User: The binder covers a surface of D,D-heptose 1,7-bisphosphate phosphatase made of loops and parts of helices, where hydrophobic patches lie among charged side chains.

Target: MPLSARPPAAVLFDRDGTLIHDVPYNSDPERVEPVAGARKALDRLRAEGIPVGIVTNQSGVARGLIAPEALRAVNDRVDALLGPFDVWEICPHDDGDHCGCRKPAPGLVLRAARRLGVRPEDCVVIGDIGRDVEAARAAGARGILVPTPVTLPEEVEAAPEVAPDLAAALDLVLGEFRSELRMKRA

Starting minibinder, 70 residues: MTENEIKLTVIFRKYFGDDDYPFRVYEILKKLGGNEEKLKKFVERLEKEFEKKALTDEEIKKIINEIFNE

Here is the predicted structure of the unmutated complex.
Amino acid sequence: MPLSARPPAAVLFDRDGTLIHDVPYNSDPERVEPVAGARKALDRLRAEGIPVGIVTNQSGVARGLIAPEALRAVNDRVDALLGPFDVWEICPHDDGDHCGCRKPAPGLVLRAARRLGVRPEDCVVIGDIGRDVEAARAAGARGILVPTPVTLPEEVEAAPEVAPDLAAALDLVLGEFRSELRMKRA
Amino acid sequence: MTENEIKLTVIFRKYFGDDDYPFRVYEILKKLGGNEEKLKKFVERLEKEFEKKALTDEEIKKIINEIFNE
Repeated sequence: MPLSARPPAAVLFDRDGTLIHDVPYNSDPERVEPVAGARKALDRLRAEGIPVGIVTNQSGVARGLIAPEALRAVNDRVDALLGPFDVWEICPHDDGDHCGCRKPAPGLVLRAARRLGVRPEDCVVIGDIGRDVEAARAAGARGILVPTPVTLPEEVEAAPEVAPDLAAALDLVLGEFRSELRMKRA
Repeated sequence: MTENEIKLTVIFRKYFGDDDYPFRVYEILKKLGGNEEKLKKFVERLEKEFEKKALTDEEIKKIINEIFNE
């Protein structure tokens, strides 16, 4: 279908740089800080009955830089600030582990869809760097890039959809922003 | 992130790719111990060197050691 008249079956978010500000290898729940508009974006989806999930690479676990208990404490804080999430999919591997889940591989997206009982092609993945969008494409899902200052210009150019913030991303997901753009010349 | 931390991250994303850059950023920041002036010097040196050629891990370690000894 060239245009979707239906909302997605689920929306899956990257954690770092998308829902919370990135703190490399963070083990301190007190350093968790939501991105502006993150709660409001999630609550818009919840109001529509659309499941929300997190898909995140956490190579600090494999590298011994984040204790599993500390990762859980950080994620519990994310859940307290922005939850509930219908699924959490976490890849604890680094690139040397050759797993199927570390983005840009599709495994986290595929597992999230399976656990939610939805097709991957009916999911939207939102993230801040190219590997998030690539994981979506590899899973057959829709990808939307919401850039940060560390996002590369080539990632913005290559992404199938780009939004300047989470509010605009949700407008794209729910179809409201595209309708307004076509109407604004009237 | 500070402005120089952002610049370091962008440089490393561009030149080392997404599998390696977070660890490399982490190692540099740990080694510099929050010294913003050394971080700024390191970033400025990297910007200059990467204009010439891609740098190896050993060349990056050499730059770190030079800045540490200033």

How do they meet?

Model: The binder's first helix lies along target Pro149, Val150 and Leu152. The following loop faces target Arg63, Asp95, Arg102 and Arg131, and the second helix covers target Tyr25 and Leu65. All structures and binding outcomes here come from computation rather than measurement.

User: What happens with binder Arg13 to Pro, Asp18 to Gly and Phe23 to Arg?

Model: This mutant scores far below the start, which remains the parent sequence, the best design so far. In the parent, Arg13 forms a salt bridge with target Glu155, Asp18 contacts target Arg131, and Phe23 rests against target Tyr25, Arg63 and Leu65. The mutant cannot be placed reliably. Proline may disrupt the first helix, but any of the edits could contribute.

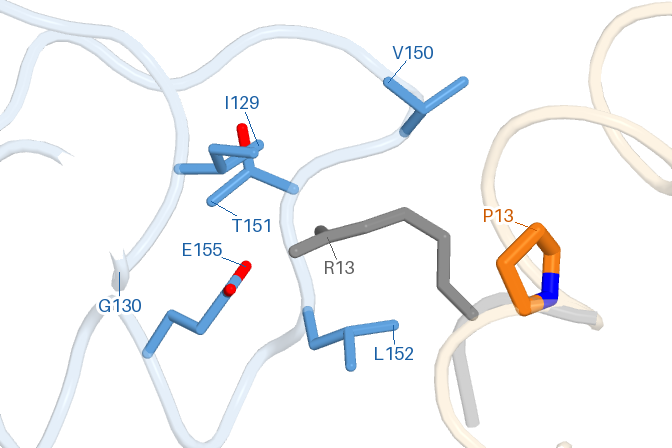
Arg13 to Pro, overlaid on the parent's pose, with the old side chain gray, the new one orange, and target residues including Val150 and Glu155 blue. Dashes in these pictures mark polar contacts in a single prediction; the text follows the consensus of the predictions, so the two can differ.

User: And Val10 to Leu with Asp18 to Arg?

Model: The mutant scores about level, so the parent stays. Leucine touches target Val150 as valine does. Arg18 gives up the contacts with target Arg131, and binder Asp19 loses its salt bridge there, while binder Ile6 gains contact with Val150. These changes may offset each other.

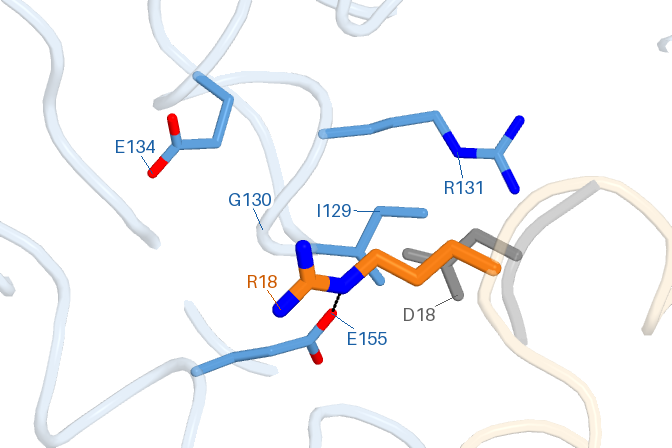
Asp18 to Arg near target Arg131, Glu134 and Glu155.

User: What about Asp19 to Ser and Phe68 to Ala?

Model: The modelled interface improves, and both edits carry forward. Asp19 pairs with target Arg102 and Arg131 but sits beside the negative target Asp95. Serine instead hydrogen-bonds to Asp95, and its backbone bonds to Arg102. Relief of repulsion is a plausible reason, although the edit at position 68, off the interface in the fourth helix, may also count.

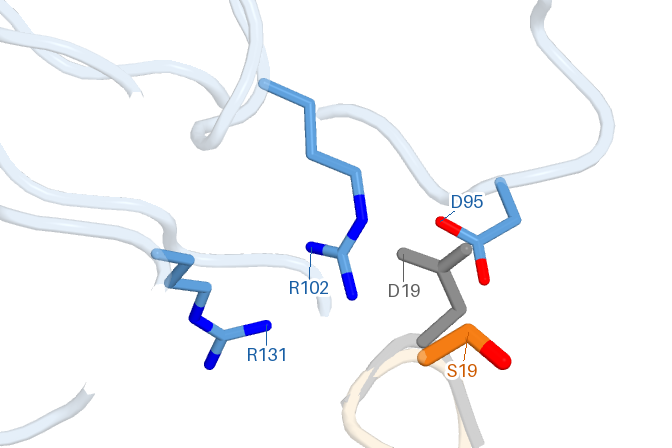
Asp19 to Ser among target Asp95, Arg102 and Arg131.

User: How do Lys7 to Glu, Pro22 to Leu and Phe23 to Pro fare?

Model: This mutant scores below the parent sequence and is dropped. Leu22 adds target Pro24 to the existing Tyr25 contact, but Pro23 keeps only target Arg63. Proline lacks an amide hydrogen, which probably explains the lost backbone bond to Tyr25. Binder Asp20 also loses its salt bridge with Arg63. Position 7 makes no lasting contact either way.

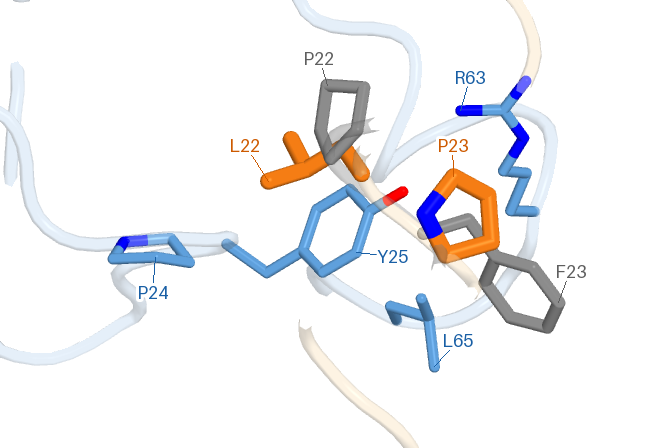
Phe23 to Pro and Pro22 to Leu beside target Pro24, Tyr25, Arg63 and Leu65.

User: And Tyr21 to Ser, Pro22 to Thr and Phe42 to Val?

Model: The mutant scores above the parent sequence and replaces it. The contacts do not explain why. Ser21 loses a glancing touch on target Ile129 and Arg131, Thr22 lies against target Tyr25 as proline does, and position 42, in the third helix, stays off the interface.

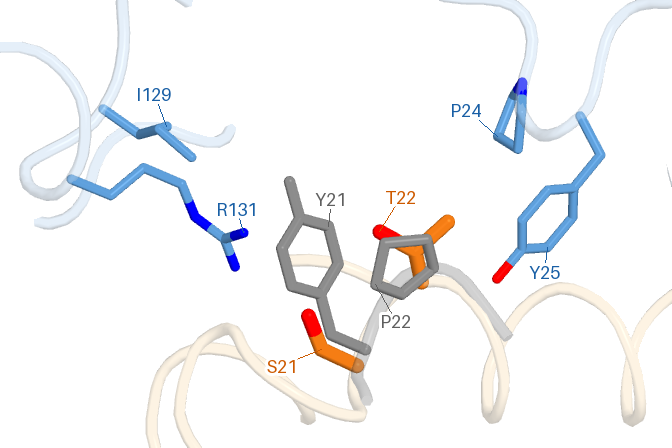
Pro22 to Thr and Tyr21 to Ser with target Pro24, Tyr25, Ile129 and Arg131.

User: What comes of Thr22 to Met with Tyr26 to Leu?

Model: The modelled interface deteriorates, so neither edit stays. Met22 gains target Pro24, but Leu26 reaches only target Tyr25, whereas tyrosine also reaches Leu65. Binder Phe23 loses its hold on both Tyr25 and Leu65, including the backbone hydrogen bond. An aromatic ring at 26 may help seat this helix.

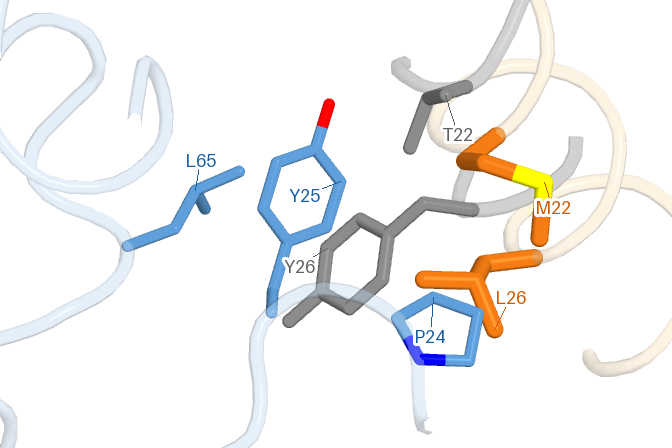
Tyr26 to Leu and Thr22 to Met near target Pro24, Tyr25 and Leu65.

User: What about Ile6 to Ser, Arg13 to Gln and Phe23 to Leu?

Model: It scores far below the parent sequence, which stands. No dependable arrangement emerges for the mutant. In the parent, Ile6 covers target Pro149, Phe23 covers the target's Tyr25 patch, and Arg13 pairs with target Glu155. Neutral glutamine cannot make that salt bridge, which is one possible cause.

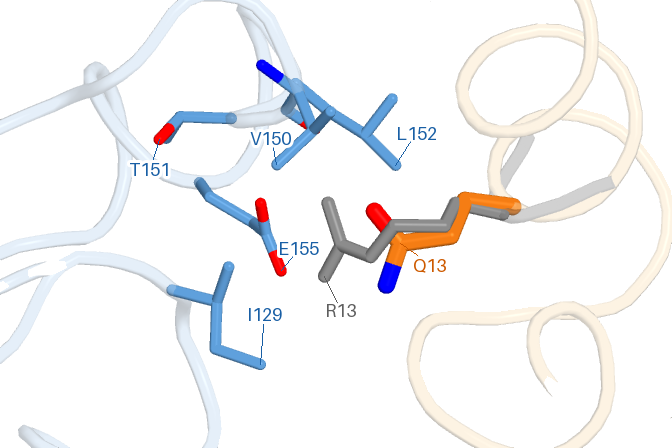
Arg13 to Gln, overlaid on the parent's pose, near target Ile129, Leu152 and Glu155.

User: And Val10 to Met with Tyr26 to Phe?

Model: The outcome is essentially unchanged, and the parent is kept. Methionine extends from target Val150 to Thr151 and Leu152, and binder Met1 settles against Val150. Phe26 retains target Tyr25 but loses Leu65. Extra contacts in one place need not mean a better design overall.

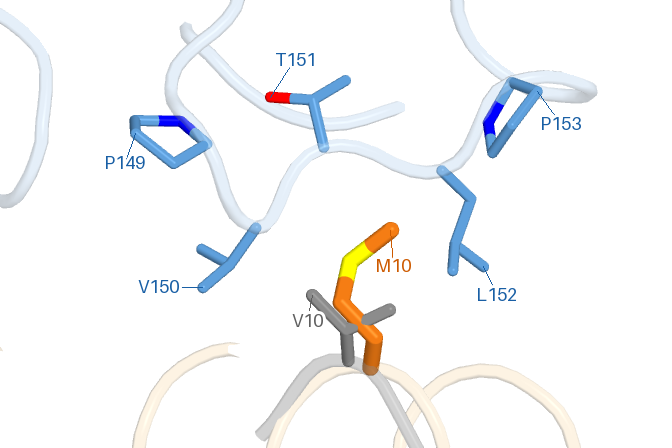
Val10 to Met along target Val150, Thr151 and Leu152.

User: How about Met1 to Tyr and Tyr26 to Lys?

Model: The modelled interface deteriorates sharply, and the mutant is set aside. Position 1 only grazes the target with either residue. Lys26 abandons target Tyr25 and Leu65, while binder Thr22 and Ser19 lose their packing against target Tyr25 and Asp95, respectively. A flexible, charged side chain probably suits this hydrophobic patch poorly.

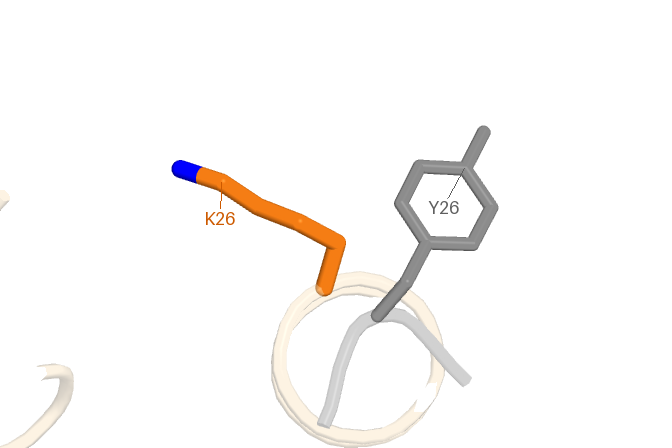
Tyr26 to Lys, with the parent binder overlaid on the mutant's pose and no target residue near enough to draw.

User: What do Arg13 to Ala and Asp18 to Ala do?

Model: Together they score far below the parent sequence and are discarded. The binder's position becomes uncertain. Arg13 lays its long chain against target Ile129 and Leu152, hydrogen-bonds to the Val150 backbone and pairs with Glu155, while Asp18 in this parent pairs with target Arg131. Alanine has neither the reach nor the charge for these roles.

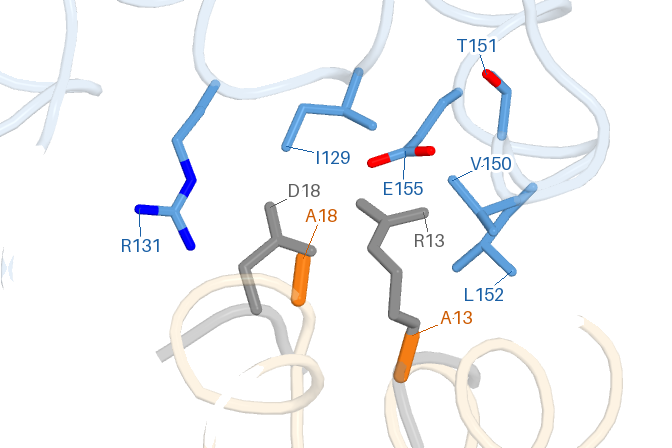
Arg13 to Ala and Asp18 to Ala, overlaid on the parent's pose, near target Arg131 and Glu155.

User: And Arg13 to Ile with Asp20 to Ile?

Model: This mutant also scores far below, leaving the parent in place. It has no trustworthy docked model. Isoleucine offers hydrophobic bulk, but cannot replace the salt bridges from Arg13 to target Glu155 or from Asp20 to target Arg63, which may be why.

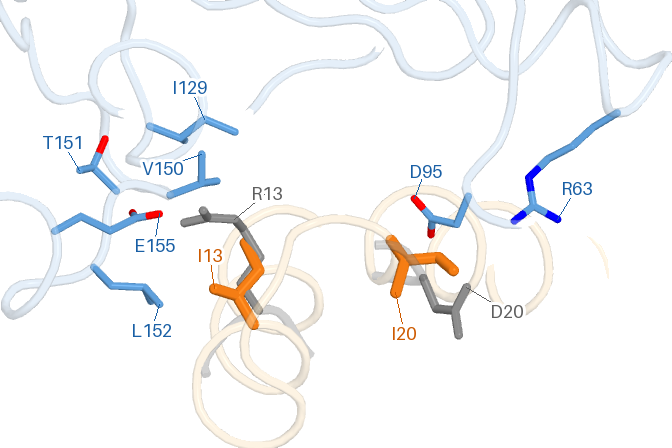
Arg13 to Ile and Asp20 to Ile, overlaid on the parent's pose, near target Arg63, Asp95 and Glu155.

User: What about Thr9 to Tyr and Arg13 to Met?

Model: The modelled interface deteriorates greatly, so the parent holds. The mutant's placement is too doubtful to assign contacts. Methionine resembles arginine's nonpolar stem but lacks the charged tip for target Glu155. Tyrosine might also crowd the spot where Thr9 meets target Val150.

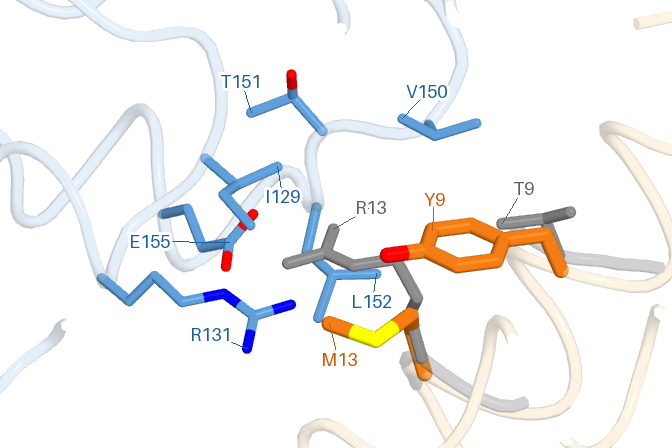
Arg13 to Met and Thr9 to Tyr near target Val150, Leu152 and Glu155.

User: How does Ile6 to Glu with Phe23 to Leu compare?

Model: It roughly ties with the parent sequence and is not adopted. Glu6 keeps target Pro149 and adds Val150, and binder Met1 gains target Asp22 and Pro24. Leu23 loses target Leu65 but preserves Tyr25, Arg63 and the backbone bond. Its tolerance here suggests that the earlier Leu23 mutant suffers mainly from Gln13 or Ser6.

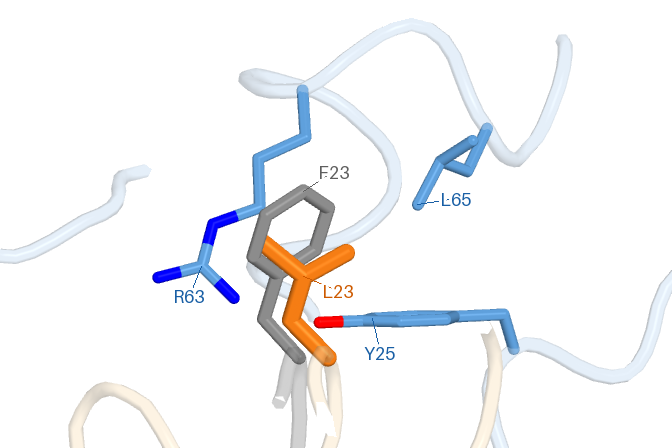
Phe23 to Leu beside target Tyr25, Arg63 and Leu65.

User: And Val10 to Glu with Phe23 to Met?

Model: The mutant scores far below the parent sequence, and neither edit is retained. Glu10 leaves target Val150 and only brushes Leu152. Met23 still meets target Tyr25, Arg63 and Leu65, but without the backbone bond, and binder Ser19 loses packing against target Asp95. Charge beside a hydrophobic patch, the missing bond, or both could be responsible.

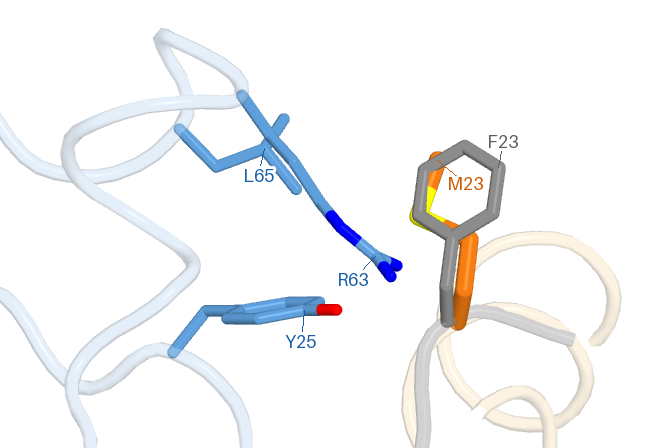
Phe23 to Met beside target Tyr25, Arg63 and Leu65.

User: What happens with Met1 to Lys and Ser21 to Tyr?

Model: The modelled interface improves, making this mutant the parent sequence. Where methionine only skims the target, Lys1 forms a salt bridge with target Asp22 and lies against Pro24. The restored Tyr21 reaches target Ile129, which serine does not. Binder Ser19 lets go of target Asp95, while binder Asp20 gains hydrogen bonds to target Ser59 and Asp95. Charge pairing and added packing may both help, but their effects are not separated.

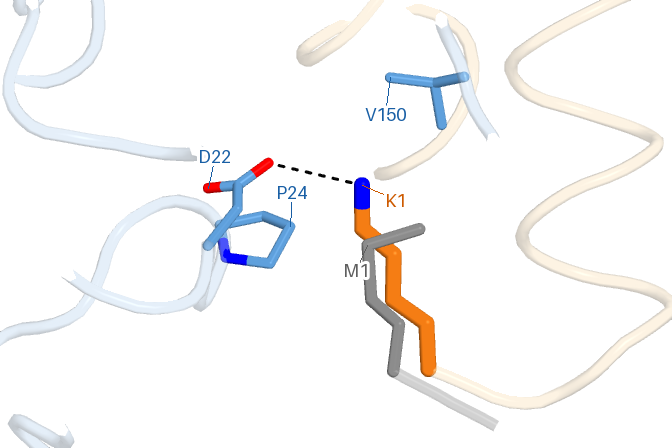
Met1 to Lys near target Asp22, Pro24 and Val150.

User: Which design is best overall?

Model: That mutant, which scores far above the start and has a confidently predicted interface. Its net edits are Met1 to Lys, Asp19 to Ser, Pro22 to Thr, Phe42 to Val and Phe68 to Ala.

Final sequence: KTENEIKLTVIFRKYFGDSDYTFRVYEILKKLGGNEEKLKKVVERLEKEFEKKALTDEEIKKIINEIANE

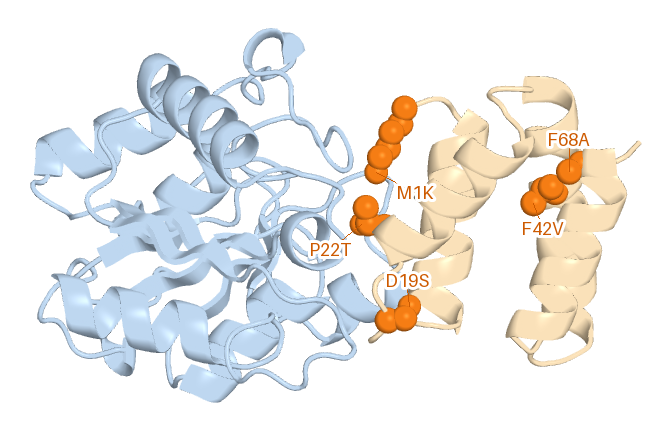
The final complex, with the target pale blue, the binder pale orange and side chains differing from the start as orange spheres.

User: What does this target want from a binder?

Model: On the binder's first helix, the predictions favor Arg13, which combines packing, a hydrogen bond and a salt bridge to target Glu155. Every mutant replacing it scores far lower, though each carries other edits. They also favor a hydrophobic residue at 10, such as valine, leucine or methionine, against target Val150.

On the second helix, they favor phenylalanine or leucine at 23, with its backbone bond to target Tyr25 intact, and an aromatic ring at 26. With less certainty, they favor Lys1 opposite target Asp22, Tyr21 against target Ile129, a neutral Ser19 near target Asp95, and Asp20 paired with target Arg63. They argue against losing Arg13, placing glutamate at 10 or lysine at 26, and putting proline at 23.